The target is the addiction module antidote protein HigA: MSKRTEPIHPGEHLAEFLEEYGISQYRLAKDISVSARRINEIVRGQRAVTADTALRLGCYFDMSAQFWMNLQASYDLARAMQTPGWKRKSIRRRRDAGSPGDGPRSVVMT

The starting binder is a nanobody, numbered sequentially along its chain: EVQLVESGGGVVQPGGSLRLSCAASGFTFGKSTVYWYRQAAGIERELIARIIGKSITKYVDSVKGRFTISRDNSENTMYLQMNSLRAEDTGLYYCAKLYANPQLFTSGLIWGQGTLVTVSS

In silico complex, binder last:
């Protein structure tokens, strides 16, 4: 868990959807053909929502799978930005690149 | 219409205890994912404790073992029991709830106004 601001995992949103529809984790898992452990771990923030899970949830709730993928992406970015060792100063901004004499620099991908 | 009101903040010595309350109006807590955040001066709000859905509780490491989040649905109130308080626990404490509207594919946070906790000798 983060030591500063904890981002909200997509599983917390899933838990709220389940409460609003009155659906148990067990029933959801059965209905979308995944293990109850997968659903429980997602709700607890211990497992990512993969594209496979997002598609199943999208089908089940009659909504875009993209909703779930966007939540996961936002969570992943927030976690990465809080990770010790992430350093912006090893990344050149595009507008500053290409000066005479500049060498290539490390690129940090998120 | 929907409101969250925190109370129970105050001044306490290191090692002391406080219990914060978050009373809800305009909705019923019992099914909502709910949170406590805190904010020290000059720092962004920090999520410190939460109840996910009906009963899953989680804490950040800095408060784990010292703070306990709970909910009493008969009083429509959430609590944060804070024990073994330290100077670094000083800050403004907010409760928040997660809402969702599955038909509109939206979710987000509703915030209270905050209650101040000062830990000083």
């Amino acid at each position: 868990m983060s030591k500063r601001t904890e981002p909200i995992h997509p599983g917390e949103h899933l838990a709220e959807f389940l409460e609003e529809y009155g659906i148990s984790q067990y029933r959801l898992a059965k209905d979308i053909s995944v293990s109850a452990r997968r659903i429980n771990e997602i709700v607890r923030g211990q497992r990512a929502v993969t594209a496979d899970t997002a598609l199943r949830l999208g089908c089940y709730f009659d909504m875009s799978a993209q909703f779930w993928m966007n939540l996961q992406a936002s969570y992943d970015l927030a976690r990465a930005m809080q990770t010790p060792g992430w350093k912006r100063k090893s990344i050149r901004r595009r507008r500053d690149a290409g000066s005479p004499g500049d060498g290539p620099r490390s690129v940090v991908m998120t | 219409e929907v409101q969250l009101v925190e109370s129970g903040g105050g001044v306490v010595q290191p090692g002391g205890s406080l219990r914060l309350s978050c009373a809800a109006s305009g909705f019923t807590f019992g099914k909502s994912t709910v949170y406590w955040y805190r904010q020290a001066a000059g720092i962004e709000r920090e999520l410190i404790a939460r109840i996910i859905g009906k009963s899953i509780t989680k804490y950040v490491d800095s408060v784990k073992g010292r703070f306990t989040i709970s909910r009493d649905n008969s009083e429509n109130t959430m609590y944060l029991q804070m024990n073994s308080l330290r100077a670094e626990d000083t800050g403004l404490y907010y409760c928040a709830k997660l809402y969702a509207n599955p038909q509109l594919f939206t979710s987000g946070l509703i915030w209270g106004q905050g209650t101040l906790v000062t830990v000083s000798s």

The site on HigA includes a loop carrying Glu6 and Ile8, an acidic helix running through Glu12, His13, Glu16, Phe17 and Glu20, and a stretch from Met63 to Leu71. All structures and binding effects described here are computed, not measured.

What happens with Phe105Leu, at a CDR3 residue that rests against target Met63?

It is predicted to boost binding greatly, and this candidate becomes the running best. Leu105 lies against target Gln66 and Phe67, while binder Pro102 takes over target Met63. The smaller side chain probably lets the loop settle differently.

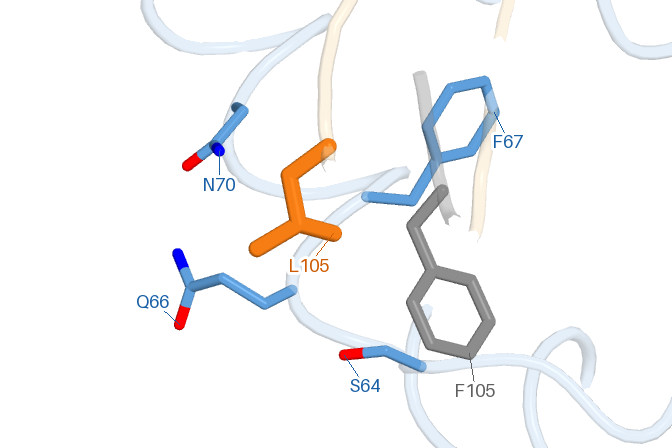
Phe105Leu is shown with the old binder laid onto the new pose, the old side chain gray, the new one orange, and target Ser64, Gln66, Phe67 and Asn70 blue. Here and below, any dashes link polar atoms that lie close in one sampled model; the discussion ignores those that don't recur across predictions.

How does Leu105Phe + Ser107Ala fare, where the leucine touches target Gln66 and Phe67 and the serine grazes target His13 and Leu71?

This candidate is expected to be a weaker binder. Phe105 adds target Ser64, but binder Arg50 loses its salt bridge to target Glu6. Ala107 keeps the same faint contacts, so the ring is the likelier cause, though it is not isolated.

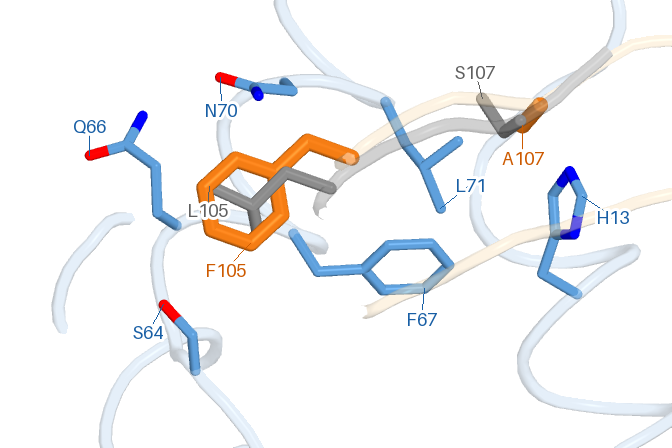
Leu105Phe + Ser107Ala appears with target His13, Ser64, Gln66, Phe67 and Leu71.

What about Thr33Val + Pro102Gly, where the CDR1 threonine's backbone hydrogen-bonds to target Glu16 and the proline meets target Met63 and Phe67?

The pair is predicted to be very harmful. No reliable bound structure emerges, so contacts cannot explain it. Losing a hydroxyl or loosening CDR3 could each contribute.

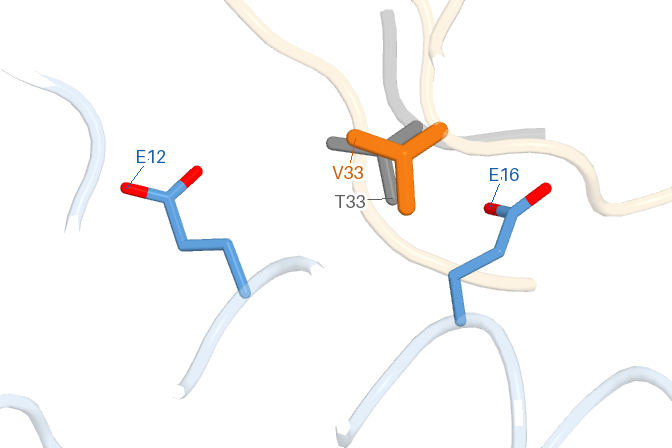
Thr33Val is drawn beside target Glu12 and Glu16.

What follows from Ile52Asn + Ser107Leu, where the CDR2 isoleucine skims target Glu12 and Ala15, and the serine target His13 and Leu71?

These substitutions are predicted to diminish binding sharply. The binder's placement is uncertain, leaving a polar group at 52 and crowding at 107 as guesses.

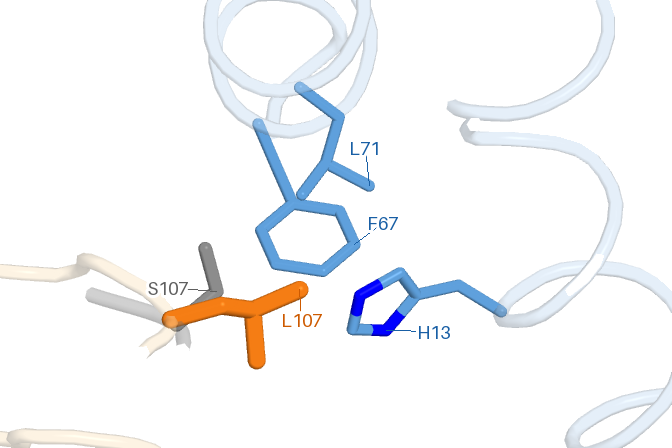
Ser107Leu is laid onto the earlier design's pose, with target His13, Phe67 and Leu71.

How does Phe29Val + Ala100Arg compare, where the CDR1 phenylalanine has no lasting target contact and the CDR3 alanine touches target Phe67?

It is predicted to be helpful, and both substitutions join the running best. Arg100 forms salt bridges with target Glu16 and Glu20 and lies along target His13, Phe17 and Phe67. A long, positive side chain plausibly suits these acids and rings. Val29 stays out of the interface, though its share is untested.

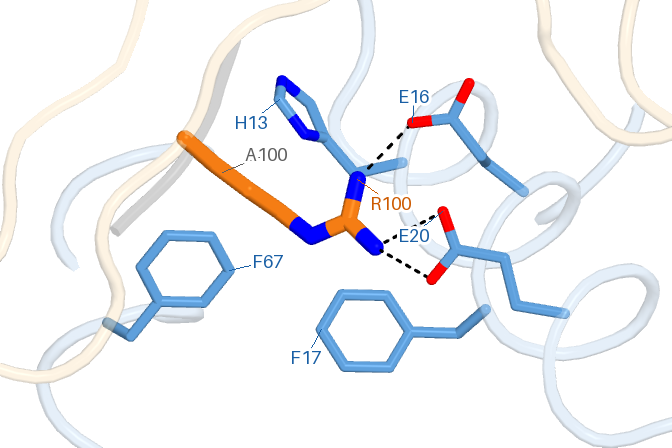
Ala100Arg appears among target His13, Glu16, Phe17, Glu20 and Phe67.

What does Ser32Ala + Leu105Phe do, where the CDR1 serine brushes target Glu16 and the leucine meets target Gln66 and Phe67?

A weaker binder is expected. Ala32 keeps the light contact, and Phe105 also reaches target Ser64 and Asn70, so broader contact need not mean a better fit.

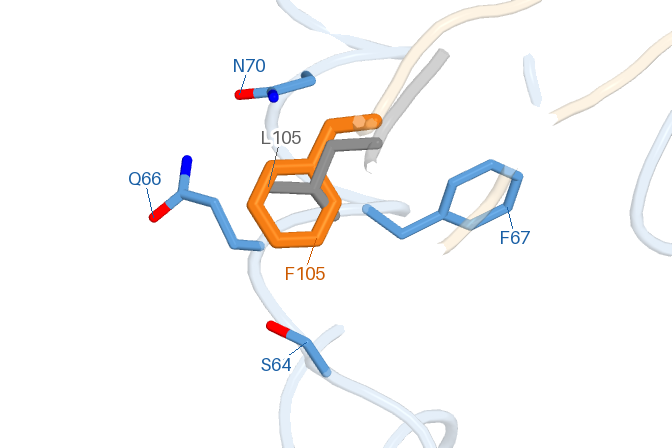
Leu105Phe is shown with target Ser64, Gln66, Phe67 and Asn70.

What comes of Ile52Thr + Leu98Asp, where the isoleucine leans on target Glu12 and the CDR3 leucine sits among target Ile8, Glu12, His13 and Glu16?

This candidate is predicted to be a far weaker binder, with no dependable bound structure. Asp98 would put negative charge beside two target glutamates, so repulsion is a likely cause, though Thr52 may contribute.

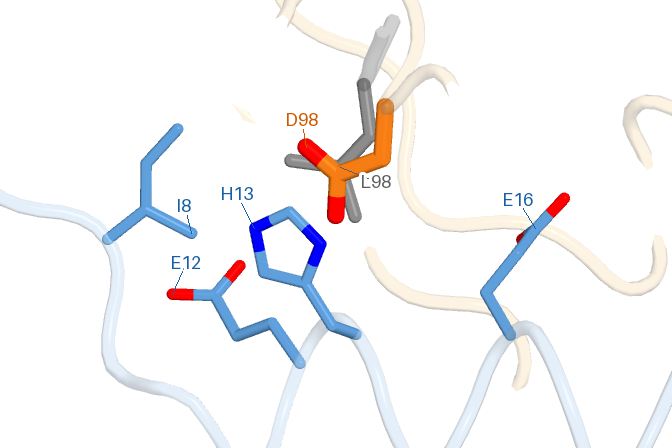
Leu98Asp is drawn with target Ile8, Glu12, His13 and Glu16.

What of Leu105Phe alone, replacing the leucine against target Gln66 and Phe67?

It is predicted to be harmful, again favoring leucine. The ring keeps both partners and adds target Ser64. Those contacts do not explain the loss, but a smaller, branched side chain may fit this helix better.

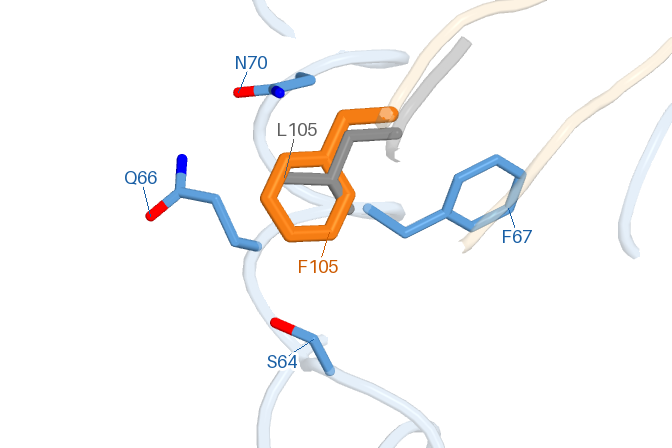
Leu105Phe appears beside target Ser64, Gln66, Phe67 and Asn70.

How does Pro102Tyr + Ser107Ala fare, where the proline rests on target Met63 and Phe67 and the serine grazes target His13 and Leu71?

The pair is predicted to boost binding and is carried into the running best. Tyr102 keeps the proline's partners and adds target Phe17. Binder Arg100 gains a hydrogen bond to target His13, and the backbone of binder Leu105 gains one to target Asn70. An aromatic ring probably covers this hydrophobic patch more fully. Ala107 keeps the serine's faint contacts, but may share the credit.

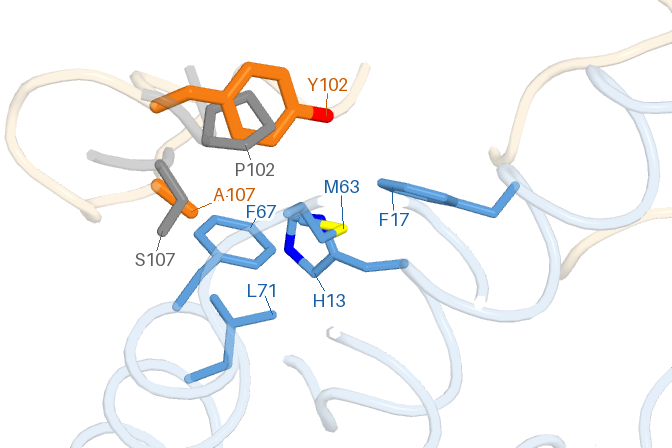
Pro102Tyr + Ser107Ala is shown with target His13, Phe17, Met63, Phe67 and Leu71.

What about Arg100Gln + Leu109Tyr, where the arginine pairs with target Glu16 and Glu20 and the CDR3 leucine touches target Ile8?

A much weaker binder is expected. Gln100 still hydrogen-bonds to target His13 but loses the salt bridges and target Phe17, while Tyr109 stays on target Ile8. The missing charge is the likelier explanation.

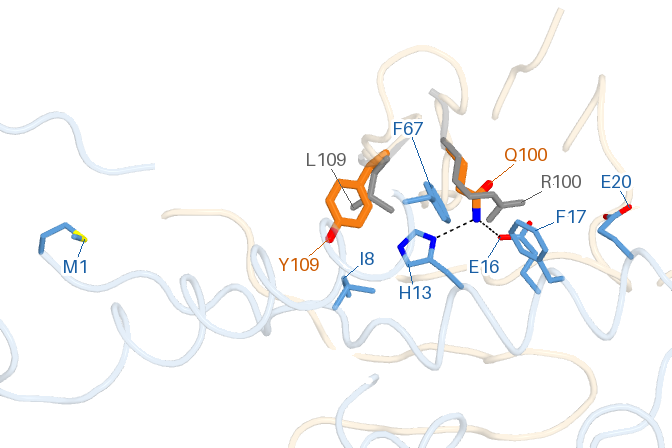
Arg100Gln + Leu109Tyr appears with target Ile8, His13, Glu16, Phe17, Glu20 and Phe67.

What does Arg100Lys + Ala107Gly do, where the arginine engages target His13 as well as those glutamates, and the alanine skims target His13 and Leu71?

It is predicted to diminish binding. Lys100 keeps the salt bridges but leaves target His13, suggesting that charge is only part of what arginine supplies. Gly107 retains the light contacts, though it may loosen the loop.

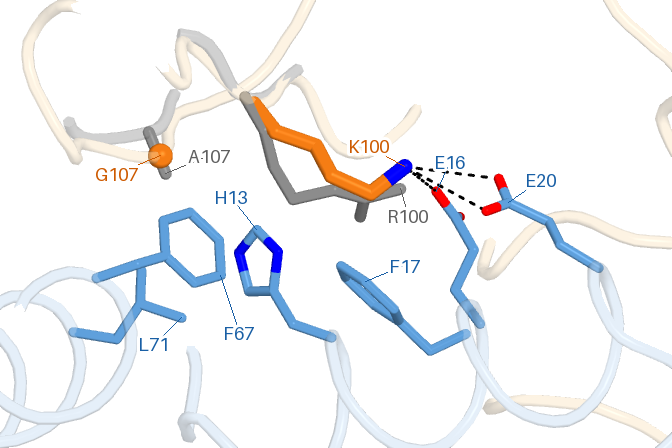
Arg100Lys + Ala107Gly is drawn with target His13, Glu16, Glu20 and Leu71.

What happens with Tyr99Ser + Tyr102Gly, where the first tyrosine brushes target His13 and the second covers target Phe17, Met63 and Phe67?

Together they are predicted to be very harmful. Neither new residue stays in contact with the target, and binder Arg100 loses its hydrogen bond to target His13. Uncovering the hydrophobic patch probably matters, although Tyr99 may also support the loop.

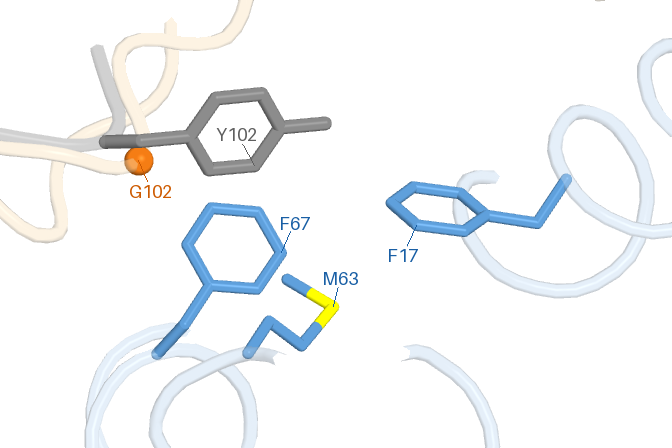
Tyr102Gly is shown with target Phe17, Met63 and Phe67.

How does Tyr102Met + Ala107Leu compare, where the tyrosine spans that same patch and the alanine just reaches target His13 and Leu71?

Predicted binding diminishes greatly. Met102 keeps target Met63 and Phe67 but misses target Phe17, while Leu107 presses against target Leu71. The lost ring, the added bulk at 107, or both could be responsible.

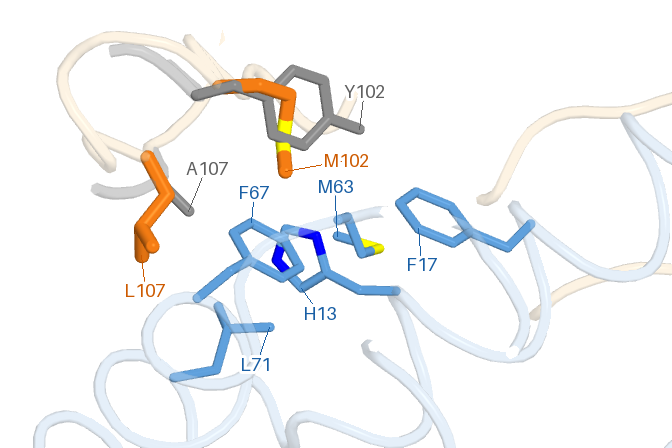
Tyr102Met + Ala107Leu appears with target His13, Phe17, Met63, Phe67 and Leu71.

What follows from Arg50Lys + Gly53Trp in CDR2, where the arginine forms salt bridges with target Glu6 and Glu12 and the glycine grazes target Ala15, Glu16 and Glu19?

This candidate is expected to be a much weaker binder. Lys50 bridges only to target Glu12, and Trp53 lies on target Glu19. Binder Thr33 and Ile52 lose their hold on target Glu12. Lysine may be unable to span both acids here, and the tryptophan may displace its neighbors.

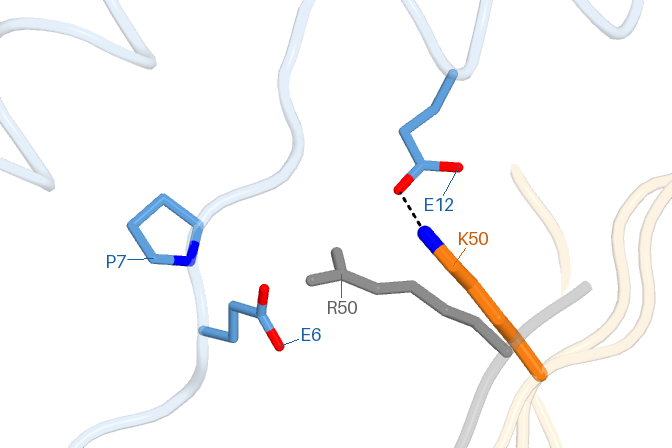
Arg50Lys is drawn beside target Glu6, Pro7 and Glu12.

What of Thr33Tyr + Ala107Gln, where the threonine hydrogen-bonds to target Glu16 and the backbone of target Glu12, and the alanine skims target His13 and Leu71?

The combination is predicted to be highly harmful, and the binder cannot be placed reliably. Both side chains grow considerably, so crowding is plausible, but no contacts confirm it.

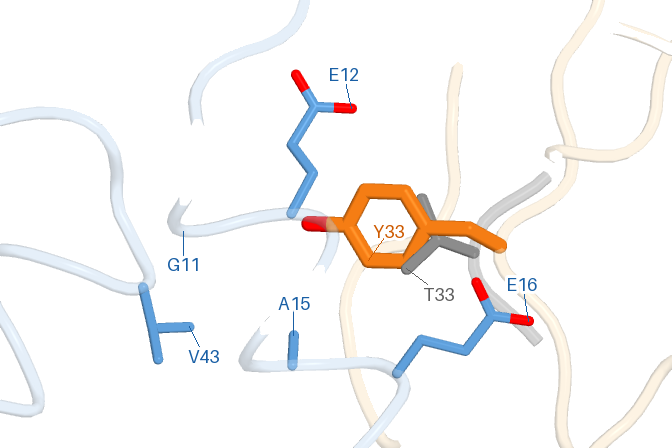
Thr33Tyr is shown with target Gly11, Glu12, Ala15, Glu16 and Val43.

What comes of Tyr35Ile + Tyr102Asp, where the CDR1 tyrosine rests on target Ile8 and hydrogen-bonds to target Glu12, and the other covers target Phe17, Met63 and Phe67?

These substitutions are predicted to diminish binding steeply. Ile35 loses the hydrogen bond and hardly reaches target Ile8, while Asp102 only brushes target Met63 and Phe67. A short acid seems ill suited to that nonpolar patch, though either change could account for the loss.

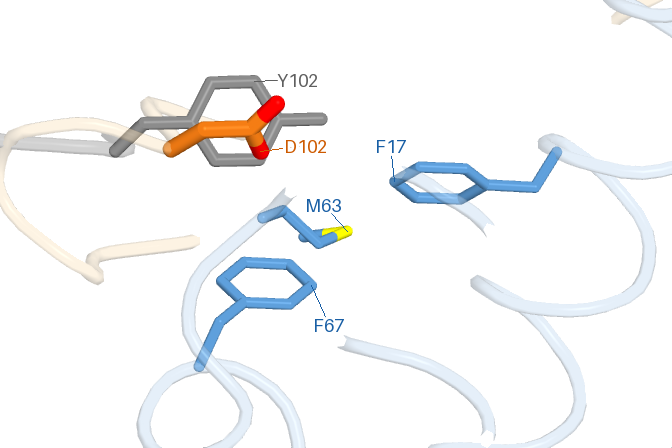
Tyr102Asp appears beside target Phe17, Met63 and Phe67.

Which candidate ranks highest overall?

Phe29Val + Ala100Arg + Pro102Tyr + Phe105Leu + Ser107Ala is expected to be a far stronger binder than the start, with a confidently modelled interface. Its sequence is: EVQLVESGGGVVQPGGSLRLSCAASGFTVGKSTVYWYRQAAGIERELIARIIGKSITKYVDSVKGRFTISRDNSENTMYLQMNSLRAEDTGLYYCAKLYRNYQLLTAGLIWGQGTLVTVSS

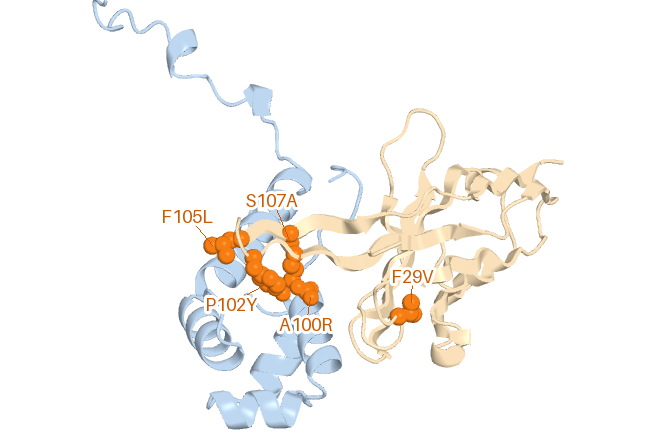
The final complex shows the target in pale blue and the binder in pale orange, with side chains that differ from the start as orange spheres.

What does HigA want from a binder?

The predictions favor a CDR3 with arginine at 100 to engage target His13, Glu16 and Glu20, tyrosine at 102 over target Phe17, Met63 and Phe67, leucine rather than phenylalanine at 105, and a small side chain at 107. They also favor keeping binder Thr33, Tyr35 and Arg50 as polar partners of target Glu12, with nonpolar binder Ile52 and Leu98 alongside. They disfavor acids at 98 or 102, glycine at 102, loss of charge at 100, and bulk at 33, 53 or 107. Only the preference at 105 is isolated; the rest are inferred from paired substitutions.